Side-chain replacements in a nanobody directed at a bacterial DUF721 domain-containing protein

A tryptophan, accompanied by valines, glutamines and a glutamate, marked the helical site on the target, a bacterial DUF721 domain-containing protein.

Target sequence: MMQHIGGPLKKFLKSAGLEKGIAQQNAMETWSDVVGKNVSNNTEPIGVEHGILTVKTETPAWRQELQFQKKQIIETLNKKLNKKVIKDIRFI

Starting nanobody: QLQLVESGGGLVQAGGSMRLSCAASRNISVYTIGWHRQAPGKQRELVAKIGDDGTSYADSVKGRFTISRDNTKNTVYLQMNSLKVEDTAVYYCAADMDFFKNVYWGQGTQVTVSS

In silico complex, binder last:
Amino acid sequence: MMQHIGGPLKKFLKSAGLEKGIAQQNAMETWSDVVGKNVSNNTEPIGVEHGILTVKTETPAWRQELQFQKKQIIETLNKKLNKKVIKDIRFI
Amino acid sequence: QLQLVESGGGLVQAGGSMRLSCAASRNISVYTIGWHRQAPGKQRELVAKIGDDGTSYADSVKGRFTISRDNTKNTVYLQMNSLKVEDTAVYYCAADMDFFKNVYWGQGTQVTVSS
């Protein structure tokens, strides 16, 4: 795929794909650091789309309590990422 | 916000037993809960802790104190046996999720052990 695309278009597509992958990886690594071991063991960040981080939770109790903490989690995530990347978190 | 209310404190003779309760306003199962105490003129110290990894105790209370949790009542207990005069303190319940430094504290309950 990459070998068949002209220079400017190839660079754009590669940059866009790489930036999205980096944002996802950064969010997943940052999640563990922000929420700590206990929360990490009971959650799974599964992706970021349009600034919305989707996090799977182990139980409804975890989903409910993390909703109460959502604002502070977003603020701490964005501070560690050094820019406003995450707009919202969806707990499933 | 999560609210914690301690109860069960009071006056007890040395060698006696007492059970403290910490009632929470919401589901306590996701929090690590600790009992702390502060004697007059001393720093607050962790006495016992219960969380996902099990329980732990300060050396000064091992074998005498037992922390337990009843998730159906959103309550954590501290069973204190073989009480000593040096156990006299205000006992505080604290809850956190390992998430940043926001720890929820109760108002405390006085325990006085007389000789």

All structures, and every verdict on whether binding rose, fell or held, came from computation rather than measurement. The binder approached mainly through its CDR1 and CDR3 loops. Each variant was built from and compared with the best design so far, termed the reference. Numbering is sequential along each chain; replaced residues belong to the binder, and their contact partners to the target.

1. Glycine was put in place of both Phe99 and Phe100 in CDR3. Both rings had touched the target's Gln72, and Phe99 also met Val34, Val35, Gln69 and Ile73. Predicted binding was essentially unchanged, and the starting design was kept. Neither glycine made steady contact, and the binder's Tyr104 lost its hydrogen bond to Gln69, which its Met97 now touched. The contacts did not explain why these losses cost so little.

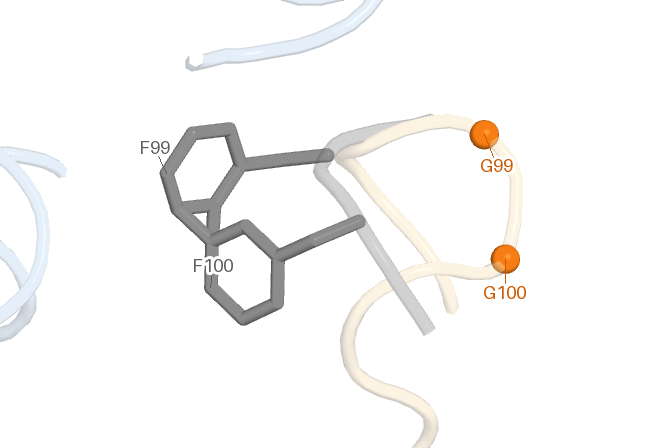
Glycine in place of Phe99 and Phe100, with the old binder overlaid on the new pose (old side chains gray, new orange, target residues blue when close enough to draw). The close-ups each come from a single predicted structure, whose polar contacts are dashed; some don't hold up in repeat predictions, and the text doesn't count them.

2. Glycine was tried in place of Thr32, a CDR1 residue that grazed Asn38. The variant scored level with the reference and was set aside. Gly32 had no lasting partner. The binder's Asp98 gained hydrogen bonds to the backbone of Lys37 and Asn38 while its Asn102 lost one to Gln72, possibly an even exchange.

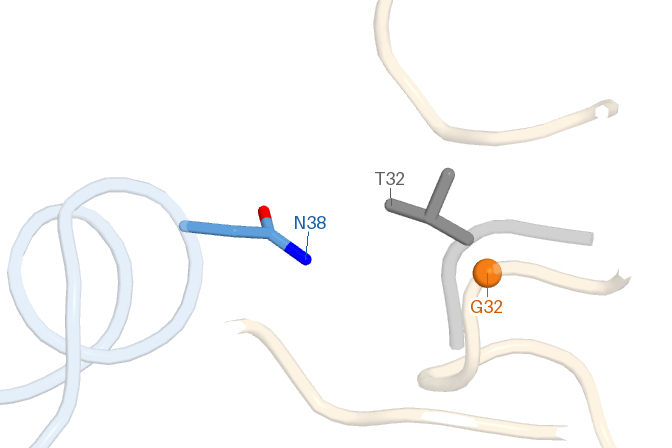
Glycine in place of Thr32, beside target Asn38.

3. Leucine was introduced in place of Met97, which lay in CDR3 against Val39 and Trp62. Predicted binding was greatly improved, and the variant became the reference. Leu97 kept both contacts and added a backbone hydrogen bond to Asn38, while the binder's Tyr31 gained one to Gln69. The branched, less flexible leucine probably seated the loop better on this hydrophobic patch.

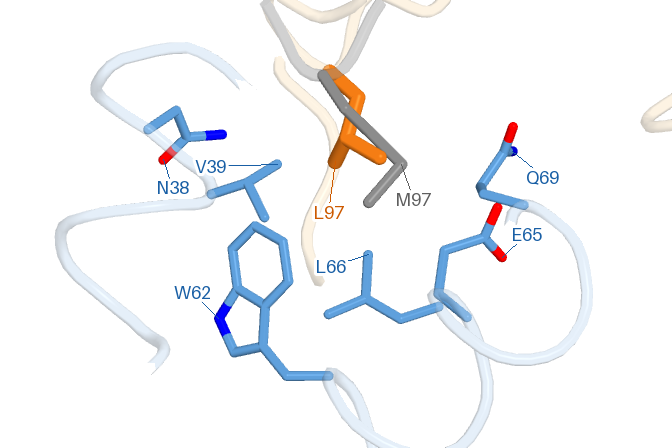
Leucine in place of Met97, with target Asn38, Val39 and Trp62.

4. This variant combined lysine in place of Val30, phenylalanine in place of Leu97 and serine in place of Phe99. Val30, in CDR1, had rested on Ala61, Trp62 and Glu65; Leu97 on Val39 and Trp62; and Phe99 on Val35, Gln69 and Ile73. The combination scored far below the reference, and no reliable pose emerged. Charge, bulk or polarity may have disrupted the hydrophobic packing, but their effects could not be separated.

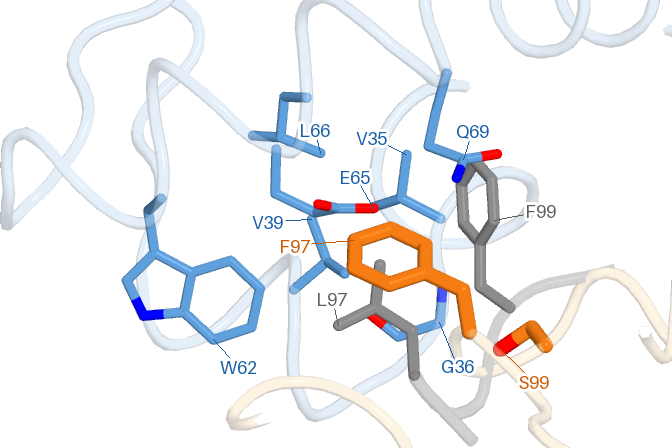
Phenylalanine in place of Leu97 and serine in place of Phe99, with target Val35, Val39 and Trp62.

5. Isoleucine in place of Val30 and methionine in place of Leu97 altered two neighbours of the target's Trp62. Predicted binding was sharply reduced, and the binder could not be placed with confidence. Reverting to methionine probably contributed, leaving the effect of isoleucine uncertain.

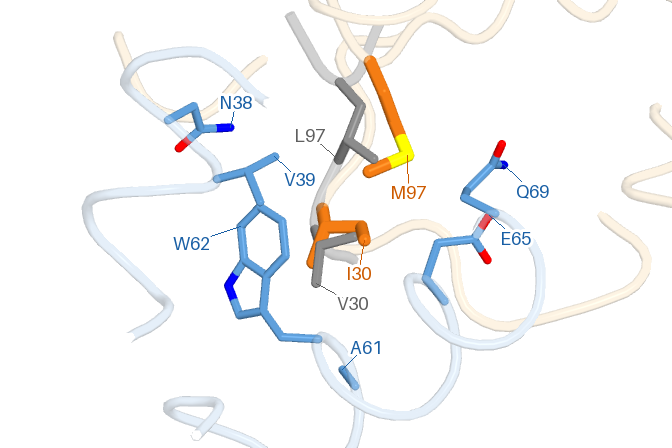
Isoleucine in place of Val30 and methionine in place of Leu97, around target Trp62.

6. Asparagine was tested in place of Tyr31, which had leaned on Glu65 and hydrogen-bonded to both it and Gln69. This CDR1 replacement was predicted to weaken binding severely, and the pose became uncertain. Asparagine can form hydrogen bonds, but presumably lacked the reach and packing surface of the phenolic ring.

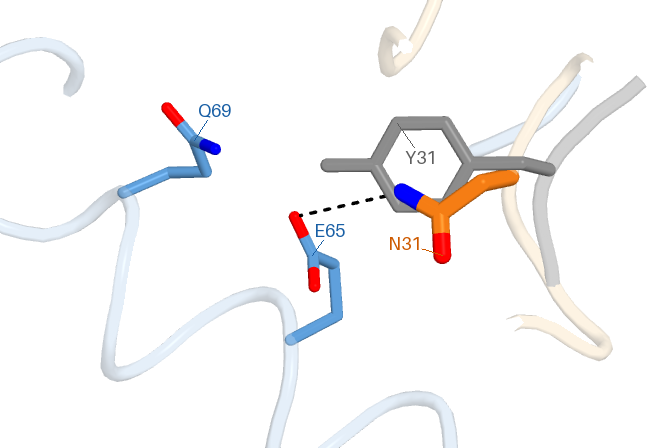
Asparagine in place of Tyr31, with target Glu65 and Gln69.

7. Glycine in place of Phe100 removed a ring that, in this reference, lay against Val34 and Thr76. Predicted binding held about steady, and the reference was retained. Gly100 merely brushed Gln72, suggesting that the ring's packing had offered little net benefit.

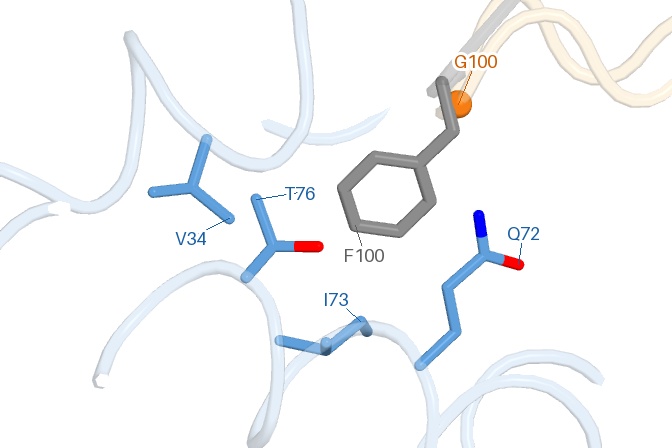
Glycine in place of Phe100, with target Val34, Gln72 and Thr76.

8. Phenylalanine was examined alone in place of Leu97, the partner of Asn38, Val39 and Trp62. It was predicted to diminish binding greatly. The ring still met Val39 and Trp62 and also reached Glu65, Leu66 and Gln69, but the backbone hydrogen bond to Asn38 disappeared. Its bulk probably displaced the loop, so that broader contact came with a poorer fit.

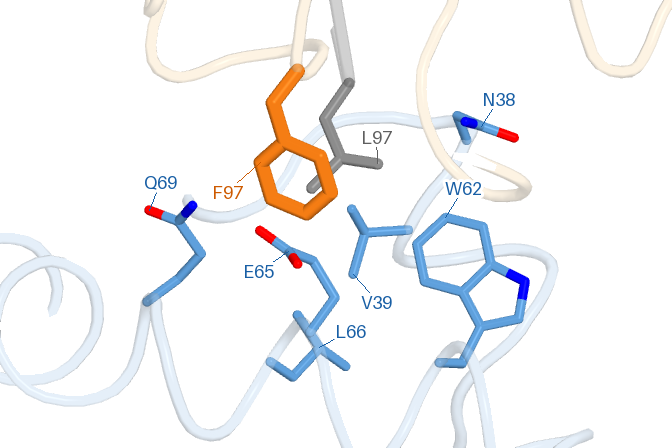
Phenylalanine in place of Leu97, with target Asn38, Trp62 and Leu66.

9. CDR3 received serine in place of Phe100, leucine in place of Asn102 and threonine in place of Tyr104. Phe100 had touched Val34 and Thr76, while Asn102 and Tyr104 had hydrogen-bonded to Gln72 and Gln69, respectively. The variant scored below the reference. Leu102 settled against Gln69, and the other two made no steady contact. Nonpolar packing may have been poor compensation for the lost hydrogen bonds.

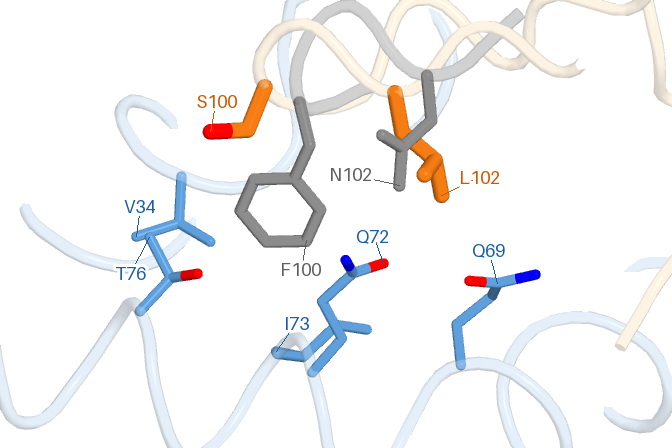
Serine in place of Phe100 and leucine in place of Asn102, with target Gln69 and Gln72.

10. Methionine in place of Val30 accompanied serine in place of Phe100 and threonine in place of Asn102. The old residues' partners included Trp62, Thr76 and Gln72, respectively. Predicted binding fell steeply. Met30 kept valine's contacts and made a backbone hydrogen bond to Asn38, Ser100 skimmed Gln69 and Gln72, and Thr102 had no stable partner. Methionine may have been too long, although the contacts identified no single cause.

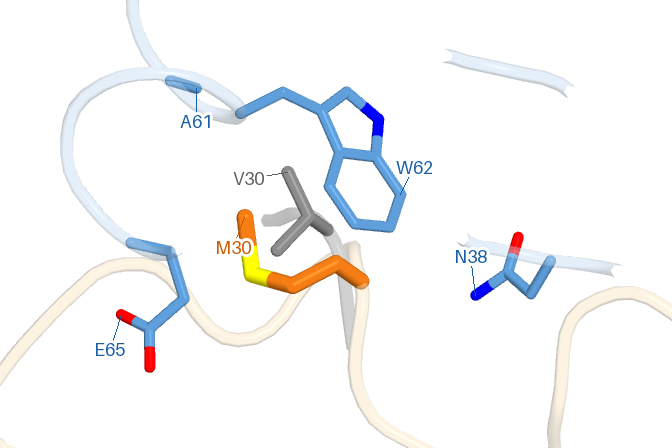
Methionine in place of Val30, with target Asn38, Ala61, Trp62 and Glu65.

11. Isoleucine in place of Thr32 and serine in place of Gly51 (CDR2) were combined with leucine in place of Phe99. Only Phe99 had steadily engaged the target, at Val35, Gln69 and Ile73. The set was predicted to strengthen binding and was carried forward. Leu99 exchanged Ile73 for Val39, while Ile32 and Ser51 made no lasting contact. Leucine may have fitted the target's valines better, though the other replacements could have helped by shaping the loops.

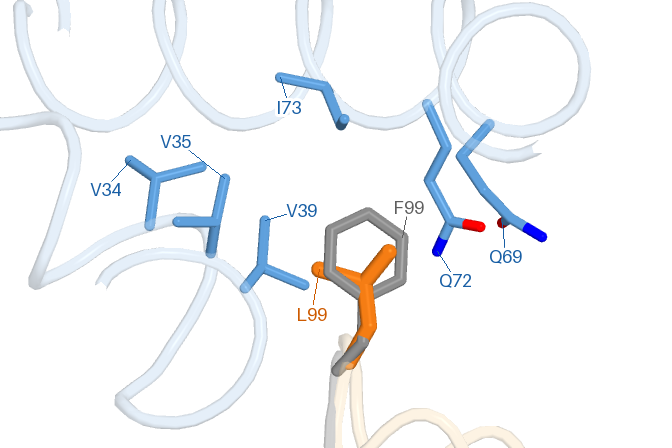
Leucine in place of Phe99, with target Val35, Val39 and Gln69.

12. This variant carried methionine in place of Val30, phenylalanine in place of Leu97 and lysine in place of Leu99. Val30 and Leu97 had adjoined Trp62, and Leu99 had covered Val35, Val39 and Gln69. It scored far below the reference, with no dependable pose. Phenylalanine had already been unfavourable alone, and a charge beside the target's valines plausibly added to the cost.

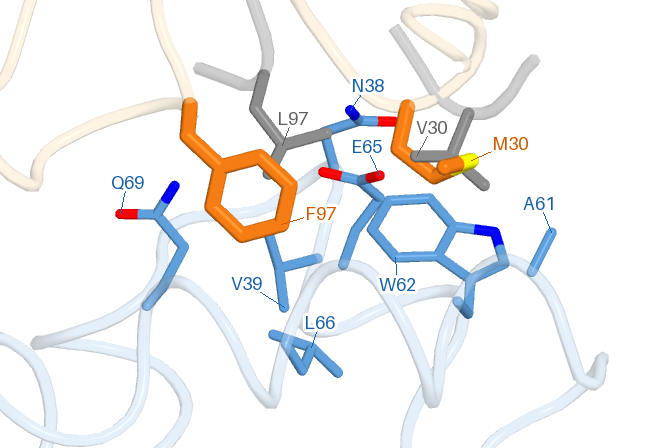
Phenylalanine in place of Leu97 and methionine in place of Val30, around target Trp62.

13. Phenylalanine in place of Leu99 and leucine in place of Tyr104 changed two partners of Gln69. Predicted binding was much reduced. Phe99 met Val35, Gln72 and Ile73 but not Val39 or Gln69, Leu104 made no steady contact, and the binder's Asn102 lost its bond to Gln72. Either the shifted packing or the missing tyrosine could have been responsible.

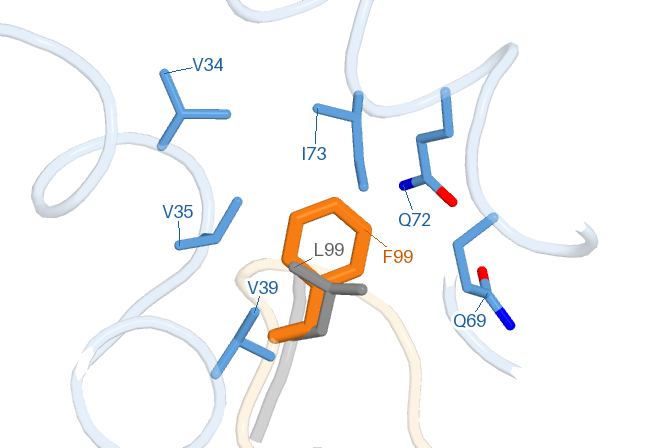
Phenylalanine in place of Leu99, with target Val35, Gln72 and Ile73.

14. Tyrosine was put in place of Arg26, a CDR1 residue that formed a salt bridge with Glu65 and lay against Phe68. A large loss of binding was predicted. Tyr26 hydrogen-bonded to Glu65 but did not pack against Phe68, and the binder's Asn102 again released Gln72. A neutral hydroxyl was probably a poor substitute for a positive charge beside the glutamate.

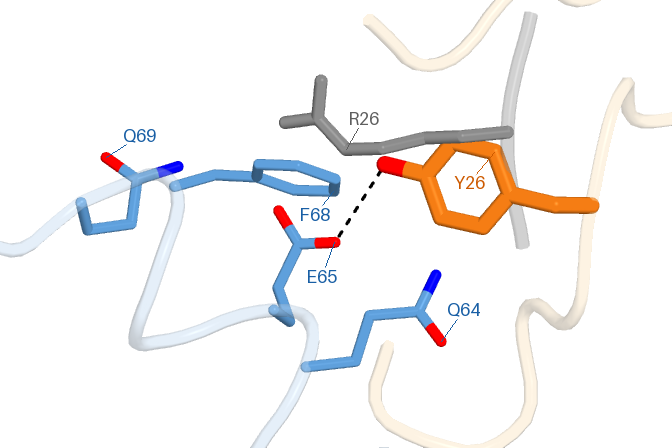
Tyrosine in place of Arg26, with target Glu65 and Phe68.

15. Valine in place of Ile32, which had no steady partner, was paired with threonine in place of Asn102, which hydrogen-bonded to Gln72. The pair was predicted to boost binding and gave the new reference. Neither new residue made sustained contact, so the interface did not explain the gain, although the Gln72 bond appeared dispensable.

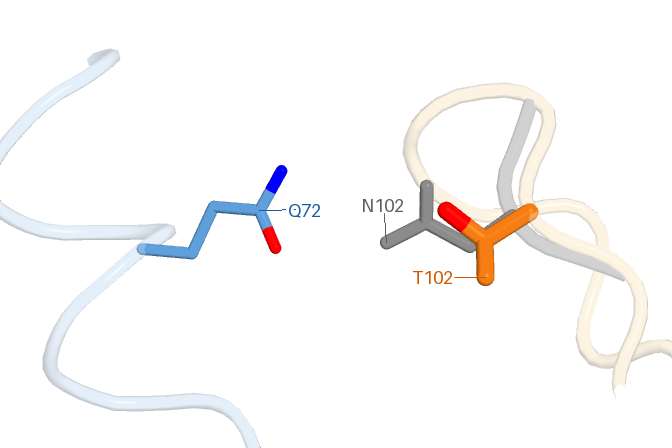
Threonine in place of Asn102, beside target Gln72.

16. Isoleucine was tried in place of Asp98, a CDR3 residue in glancing contact with Val35 and Asn38. The variant scored far below the reference. Ile98 only grazed Val35 and Val39, and the binder's Leu97 gained contact with Gln69. These small shifts did not account for the loss; aspartate may have supported the loop's conformation.

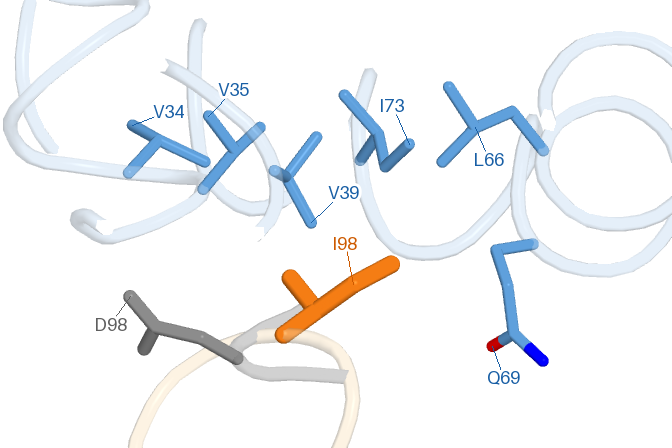
Isoleucine in place of Asp98, with the old binder overlaid on the new pose, near target Val35 and Val39.

Variant 15 was the best design overall, with a confidently modelled interface and predicted binding far above that of the start. It carried valine in place of Thr32, serine in place of Gly51, leucine in place of both Met97 and Phe99, and threonine in place of Asn102.

Final nanobody: QLQLVESGGGLVQAGGSMRLSCAASRNISVYVIGWHRQAPGKQRELVAKISDDGTSYADSVKGRFTISRDNTKNTVYLQMNSLKVEDTAVYYCAADLDLFKTVYWGQGTQVTVSS

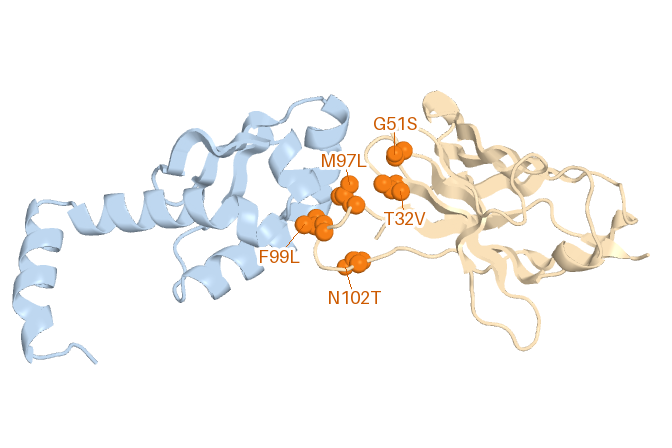
The final complex, with the target pale blue, the binder pale orange and side chains that differ from the start as orange spheres.

The predictions favoured moderately sized aliphatic side chains against the target's Trp62, Val35 and Val39. The clearest case was the binder's Leu97, which outperformed both methionine and phenylalanine; support for its Val30 and Leu99 came only from combined replacements. Beside this patch, they favoured a positively charged Arg26 facing the target's Glu65, and a long, hydrogen-bonding Tyr31 reaching Glu65 and Gln69. They also favoured retaining the binder's Asp98 and, less certainly, Tyr104, whereas its Phe100 ring and Asn102 hydrogen bond appeared optional. The changes to avoid were aromatic bulk at binder position 97, loss of charge at 26, a short side chain at 31, isoleucine at 98 and, tentatively, longer or charged residues at 30 and 99.